# Nanobody substitutions against a Mycolicibacterium STAS domain-containing protein

The target is a STAS domain-containing protein from Mycolicibacterium.

Target sequence: MHWGRTGVLVSVAGRINAANADRFISRVHCAACGDWLVVDVTALESIDNSGISALDAINIRCERIGVRWALVAGDVVQHAVRHCGLNTVVPISASLTEALVSVQGHPSRQ

Starting nanobody, numbered sequentially along the chain: QVQLVESGGGLVQAGGSLRLSCAASGRTSSIYAMGWFRQAPGKEREFVAAILWRGGRTYYADSVKGRFTISRDNAKNTVYLQMNSLKPEDTAVYYCAAITDEILFTDTPEDYDYWGQGTQVTVSS

All structures, and all judgments of whether binding rises, falls or holds steady, are computed rather than measured.

## R57E

Judged against the starting design, the first incumbent, R57E confers diminished predicted binding. In the binder's CDR2, R57 hydrogen-bonds to target T42 and rests against A43. Glutamate shortens the side chain and reverses its charge. The variant cannot be placed reliably on the target, so its contacts are unknown.

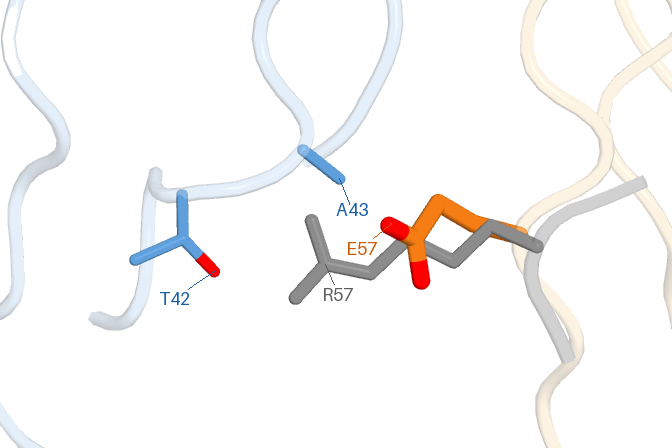
R57E beside target T42 and A43, with the old side chain in gray, the new one in orange and target residues in blue. In every panel, a dashed line is a polar contact in that particular model; the text follows the consensus of the predictions, so the two can differ.

## F105L

If the binder undergoes F105L, its complex is predicted to form less readily. The CDR3 residue F105 lies against target V10 and V12 on a strand and F24 and R27 on a helix. No dependable arrangement emerges with leucine, which may be too small to cover this largely nonpolar patch.

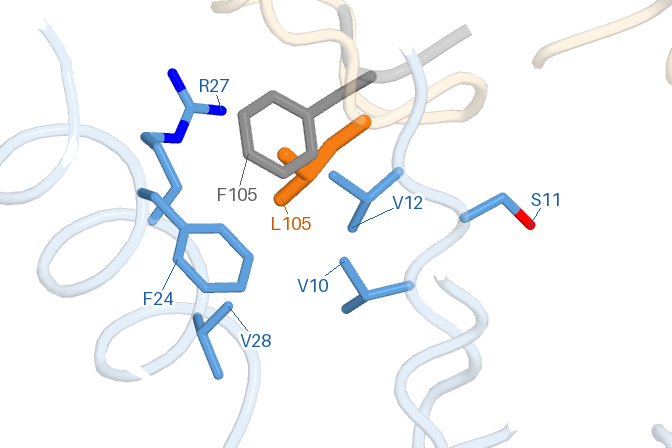
F105L with target V10, S11, V12, F24, R27 and V28.

## E102G and I103V

The variant with E102G and I103V is a weaker predicted binder than the incumbent. In CDR3, E102 pairs with target R15 through both backbone and charge and hydrogen-bonds to N17, while I103 contacts V12, I16, N20 and F24. The substitutions remove one side chain and trim the other. The resulting placement is uncertain, and their effects cannot be separated.

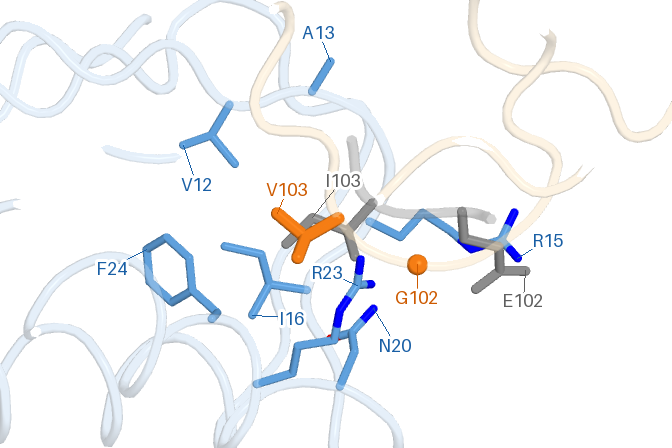
E102G and I103V among target V12, A13, R15, I16, N20, R23 and F24.

## R57V

Carrying R57V, the binder is expected to bind worse than the incumbent. Valine has neither arginine's reach nor a polar group to offer target T42, and no trustworthy complex emerges. Since valine is neutral, the earlier loss with glutamate probably involves more than its negative charge.

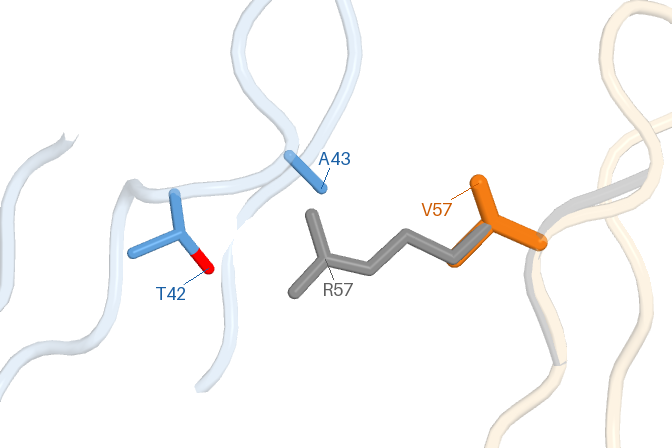
R57V laid onto the earlier design's pose, near target T42 and A43.

## R57T

The R57T variant, set against the incumbent, is a weaker predicted binder. Threonine can form hydrogen bonds, yet its position relative to target T42 and A43 remains unresolved. Together, these replacements suggest that the site favors arginine's length, its positive charge or both.

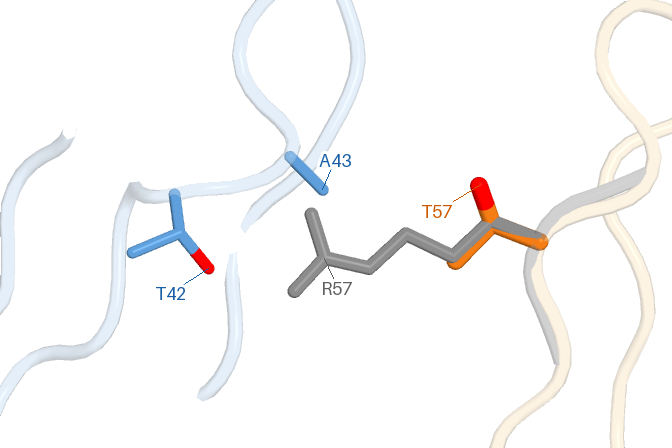
R57T laid onto the earlier design's pose, near target T42 and A43.

## Y59K and E102L

The prediction marks Y59K with E102L as a worse binder. Y59, in CDR2, only grazes target A13 and A43, whereas E102 makes a salt bridge with R15 and a hydrogen bond to N17 that a leucine side chain cannot supply. Losing the glutamate is a plausible cause, but the variant has no reliable placement and lysine may also contribute.

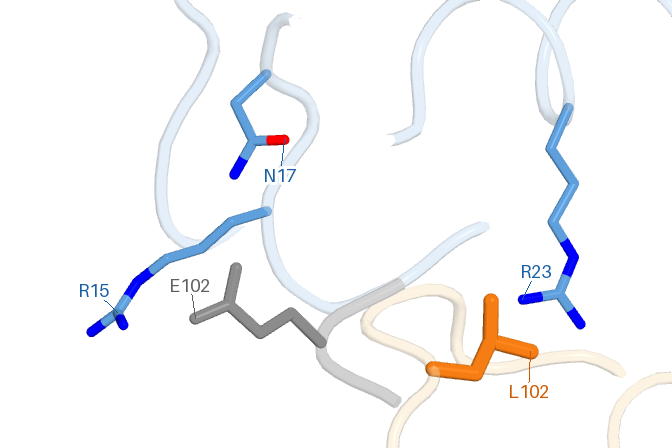
E102L laid onto the earlier design's pose, with target R15, N17 and R23.

## F105Y

Relative to the incumbent, F105Y lowers predicted binding and leaves the binding arrangement uncertain. Tyrosine keeps the ring but adds a hydroxyl, which may be crowded or lack a partner near target V10, V12 and F24. Taken with the leucine result, this suggests a close fit for phenylalanine.

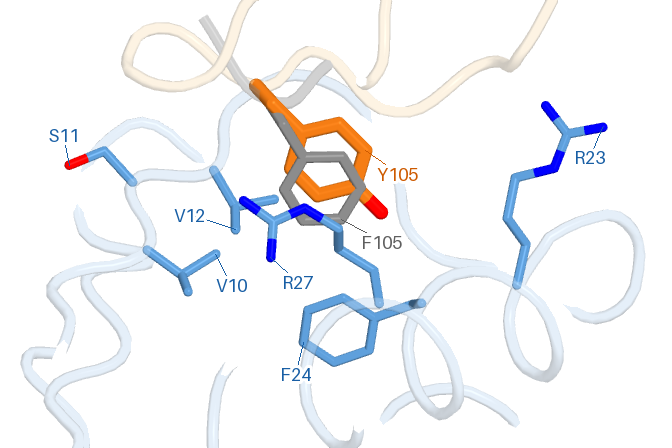
F105Y with target V10, S11, V12, R23, F24 and R27.

## T106I and D107N

With T106I and D107N, the complex is predicted to form more readily. The original CDR3 residues only brush target S11 and L9, respectively. I106 now makes a backbone hydrogen bond with S11 and lies against S11 and A13, while N107 hydrogen-bonds to the backbone of L9 and S11.

Isoleucine suits an extended backbone, and asparagine's amide can donate hydrogen bonds where aspartate cannot, so the pair plausibly extends CDR3's hold along the target strand. Both substitutions enter the incumbent, although this comparison cannot divide the credit.

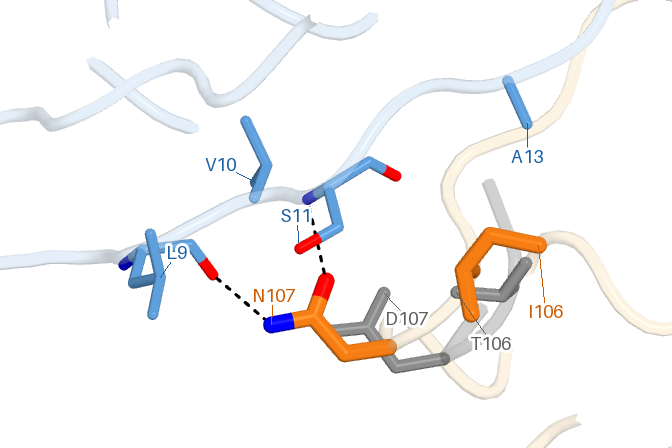
T106I and D107N along target L9, V10, S11 and A13.

## L104F

As a variant of the new incumbent, L104F is predicted to be about equally effective. Both residues make a backbone hydrogen bond with target A13, and the ring adds side-chain contact there. Elsewhere, binder E102 gains contact with target R15, while binder D101 loses some with R23. Extra bulk brings no evident benefit, and L104 stays.

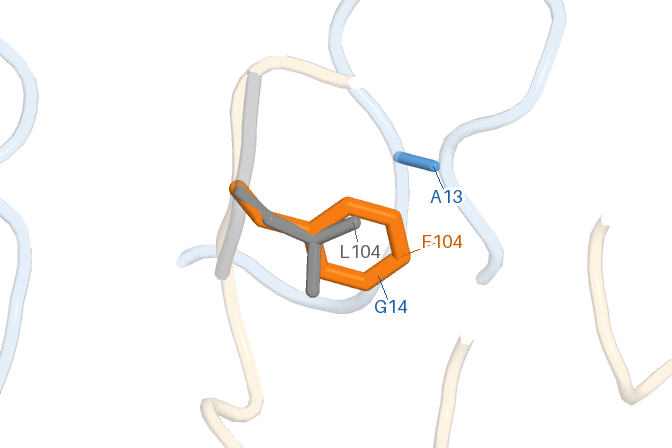
L104F beside target A13 and G14.

## I103M

Carrying I103M, the binder is expected to bind better than the incumbent. At this stage I103 contacts target V12, I16 and N20. Methionine keeps these contacts, reaches R23 and F24, and adds a hydrogen bond to R23 involving backbone. Its longer, flexible chain probably fits the space between strand and helix better.

Binder E110 also gains a backbone-mediated hydrogen bond to target R27, although binder R57 loses its bond to T42. M103 is carried forward.

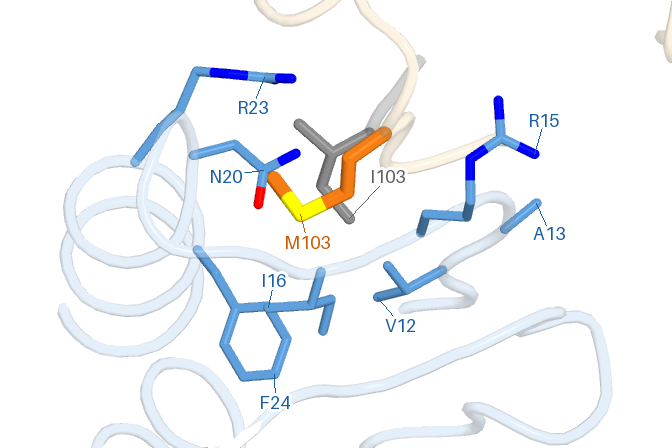
I103M among target V12, A13, R15, I16, N20, R23 and F24.

## D101E and D111L

Set against the incumbent, the variant with D101E and D111L is a weaker predicted binder. Both CDR3 aspartates face the target helix, where D101 forms a salt bridge with R23 and D111 with R23 and R27. E101 reaches both arginines, but L111 keeps only an uncharged contact with R27.

Binder E102 also loses its bond to target N17, and binder M103 its contact with I16 and bond to R23. One longer acid apparently cannot replace the original pair, though neither substitution is tested alone.

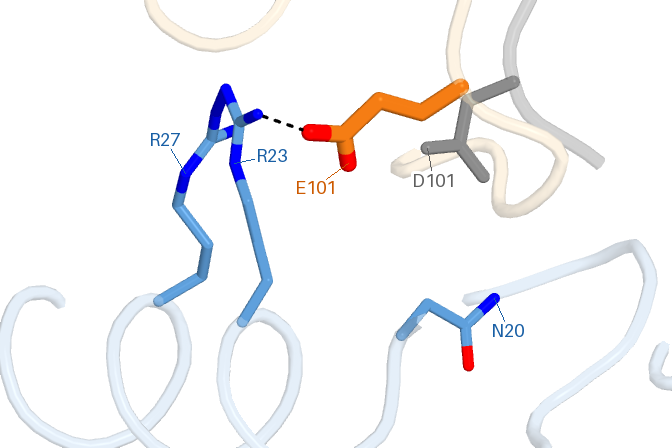
D101E near target N20, R23 and R27.

## F105Y and N107L

F105Y with N107L is predicted to be a far worse binder than the incumbent. Y105 still meets target V10, V12 and R27 but loses phenylalanine's contacts with F24 and V28. L107 rests against target L9 and S11, giving up asparagine's hydrogen bond to the L9 backbone. Tyrosine is already unfavorable on its own, so the share due to leucine is unclear.

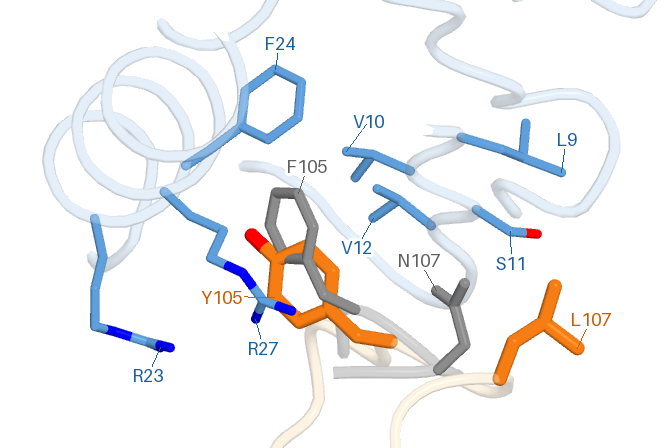
F105Y and N107L with target L9, V10, S11, V12, R23, F24 and R27.

## R54K

Judged against the incumbent, R54K confers essentially no change in predicted binding. The CDR2 residue R54 sits near the like charge of target R15, while lysine makes no lasting target contact. Any repulsion relieved seems too small to matter, and R54 is retained.

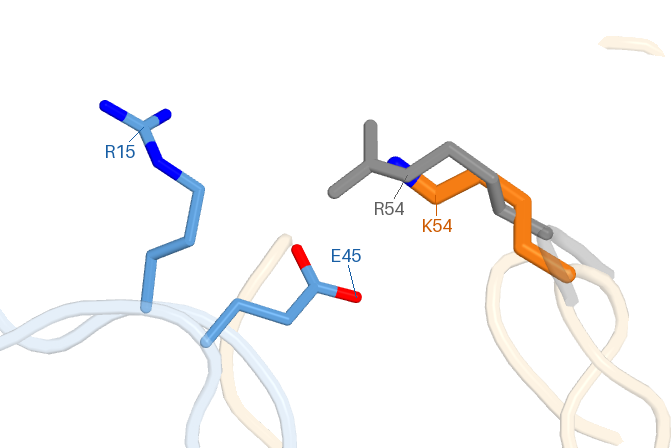
R54K near target R15 and E45.

## Y32R

If the binder undergoes Y32R, its complex is predicted to form far more readily. In CDR1, Y32 lies against target A13 and G14 and hydrogen-bonds to the G14 backbone. Arginine makes no persistent target contact, so local contacts do not explain the gain.

Elsewhere, binder R57 forms a salt bridge with target D40 and recovers its bond to T42, and binder Y59 settles against S11. In CDR3, D101 and M103 lose some contact with target R23, and M103 leaves V12. Replacing tyrosine may let CDR2 seat more favorably. This variant becomes the incumbent.

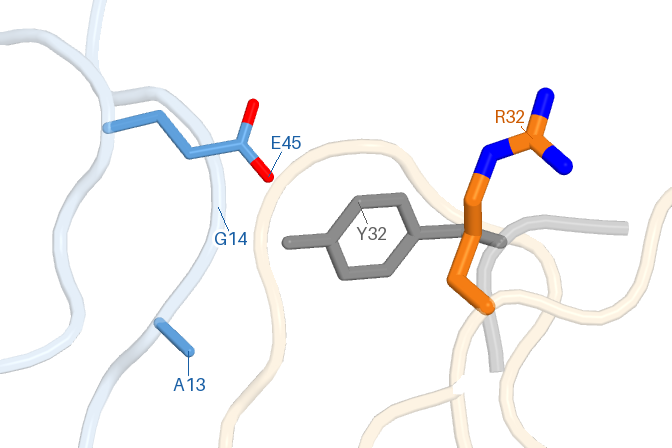
Y32R with target A13, G14 and E45.

## T108L

The T108L variant is predicted to be about as effective as the incumbent. In CDR3, threonine only skims target R27, and leucine makes similarly faint contact with V10 and R27. The position seems too peripheral for a larger nonpolar group to help, and T108 remains.

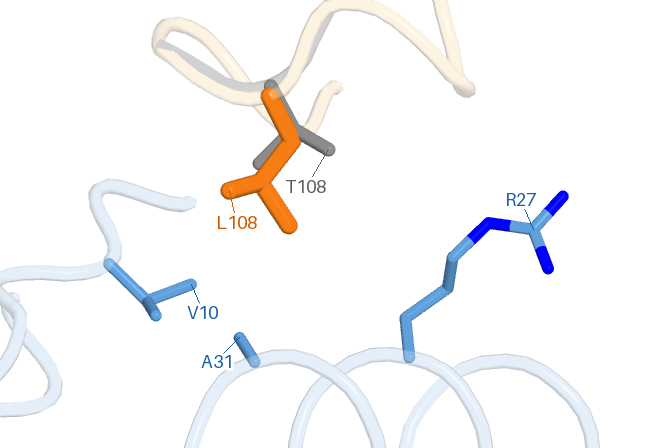
T108L near target V10, R27 and A31.

## M103D and L104A

Carrying M103D and L104A, the binder is expected to bind far worse than the incumbent. D103 gains a salt bridge with target R23 and still touches N20, but loses methionine's contacts with I16 and F24. A104 keeps the backbone bond to target A13 without leucine's side-chain contact.

Binder E102 trades its bond to target N17 for a salt bridge with R15, which also lies close to binder R32. The new charge pairs apparently cannot repay the lost nonpolar contact, although the two substitutions are not separated.

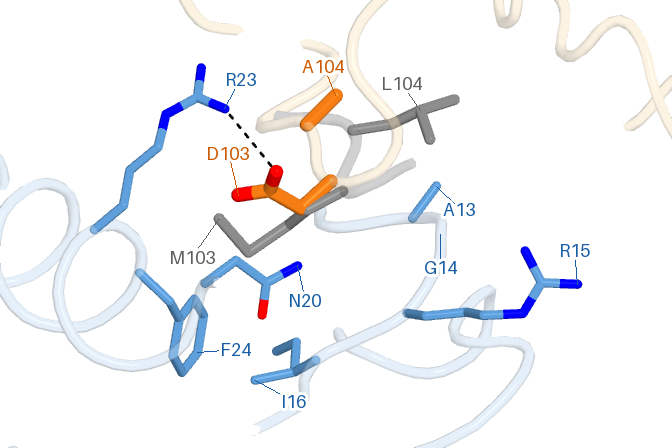
M103D and L104A among target A13, G14, R15, I16, N20, R23 and F24.

## I106T

Set against the incumbent, the reversion I106T is a weaker predicted binder. Threonine preserves the backbone hydrogen bond with target S11 but loses isoleucine's side-chain contacts with S11 and A13. This isolates a contribution from I106 within the earlier paired change, probably through its larger nonpolar surface. Isoleucine stays.

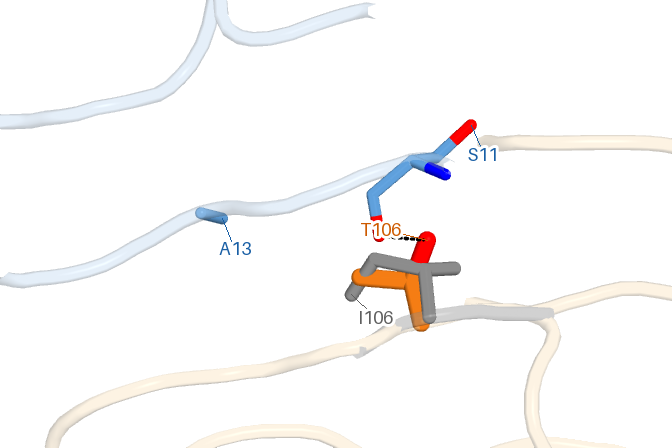
I106T beside target S11 and A13.

## D101Y and D111W

The prediction marks D101Y with D111W as a far worse binder than the incumbent. Y101 has no stable target contact, and W111 lies against target R23 and R27, but the salt bridges of both aspartates are gone. Binder T108 gains a hydrogen bond to target R27, without rescuing the variant. As with D101E and D111L, removing negative charge opposite these arginines appears costly.

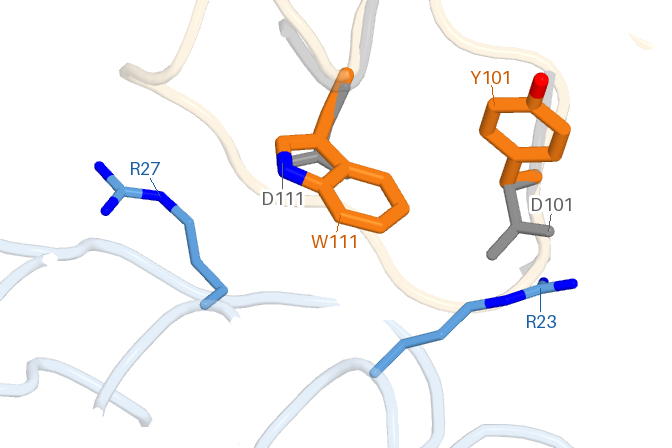
D101Y and D111W facing target R23 and R27.

## The final design

The best design carries Y32R, I103M, T106I and D107N. It is predicted to bind far better than the starting nanobody, and its interface is modelled with confidence.

Final sequence: QVQLVESGGGLVQAGGSLRLSCAASGRTSSIRAMGWFRQAPGKEREFVAAILWRGGRTYYADSVKGRFTISRDNAKNTVYLQMNSLKPEDTAVYYCAAITDEMLFINTPEDYDYWGQGTQVTVSS

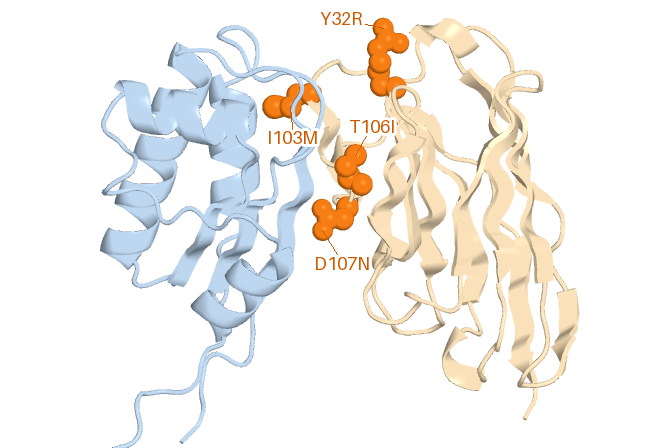
The whole final complex, with the target in pale blue, the binder in pale orange and side chains that differ from the start as orange spheres.

## What the target favors

The predictions favor a CDR3 that runs along the target's L9 to R15 segment, with binder E102, L104 and I106 making backbone hydrogen bonds to R15, A13 and S11. Position 106 prefers isoleucine to threonine, and 104 accepts leucine or phenylalanine. Asparagine at 107 bonds to the target backbone and glutamate at 102 to target N17, though neither is varied alone.

Between strand and helix, the favored side chains are nonpolar: methionine at binder 103, against target I16 and F24, and phenylalanine at 105, against V10, V12 and F24. The helix's R23 and R27 are best matched by the aspartates at binder 101 and 111. In CDR2, arginine at 57 reaches target D40 and T42. In CDR1, arginine at 32 is strongly preferred to tyrosine, apparently for an indirect reason, while the changes tried at 54 and 108 matter little.

The predictions argue against shortening R57, replacing F105 with leucine or tyrosine, and stripping the acids that face the target's arginines. They also disfavor giving up nonpolar contact at binder 103 and 104, even in exchange for a new salt bridge.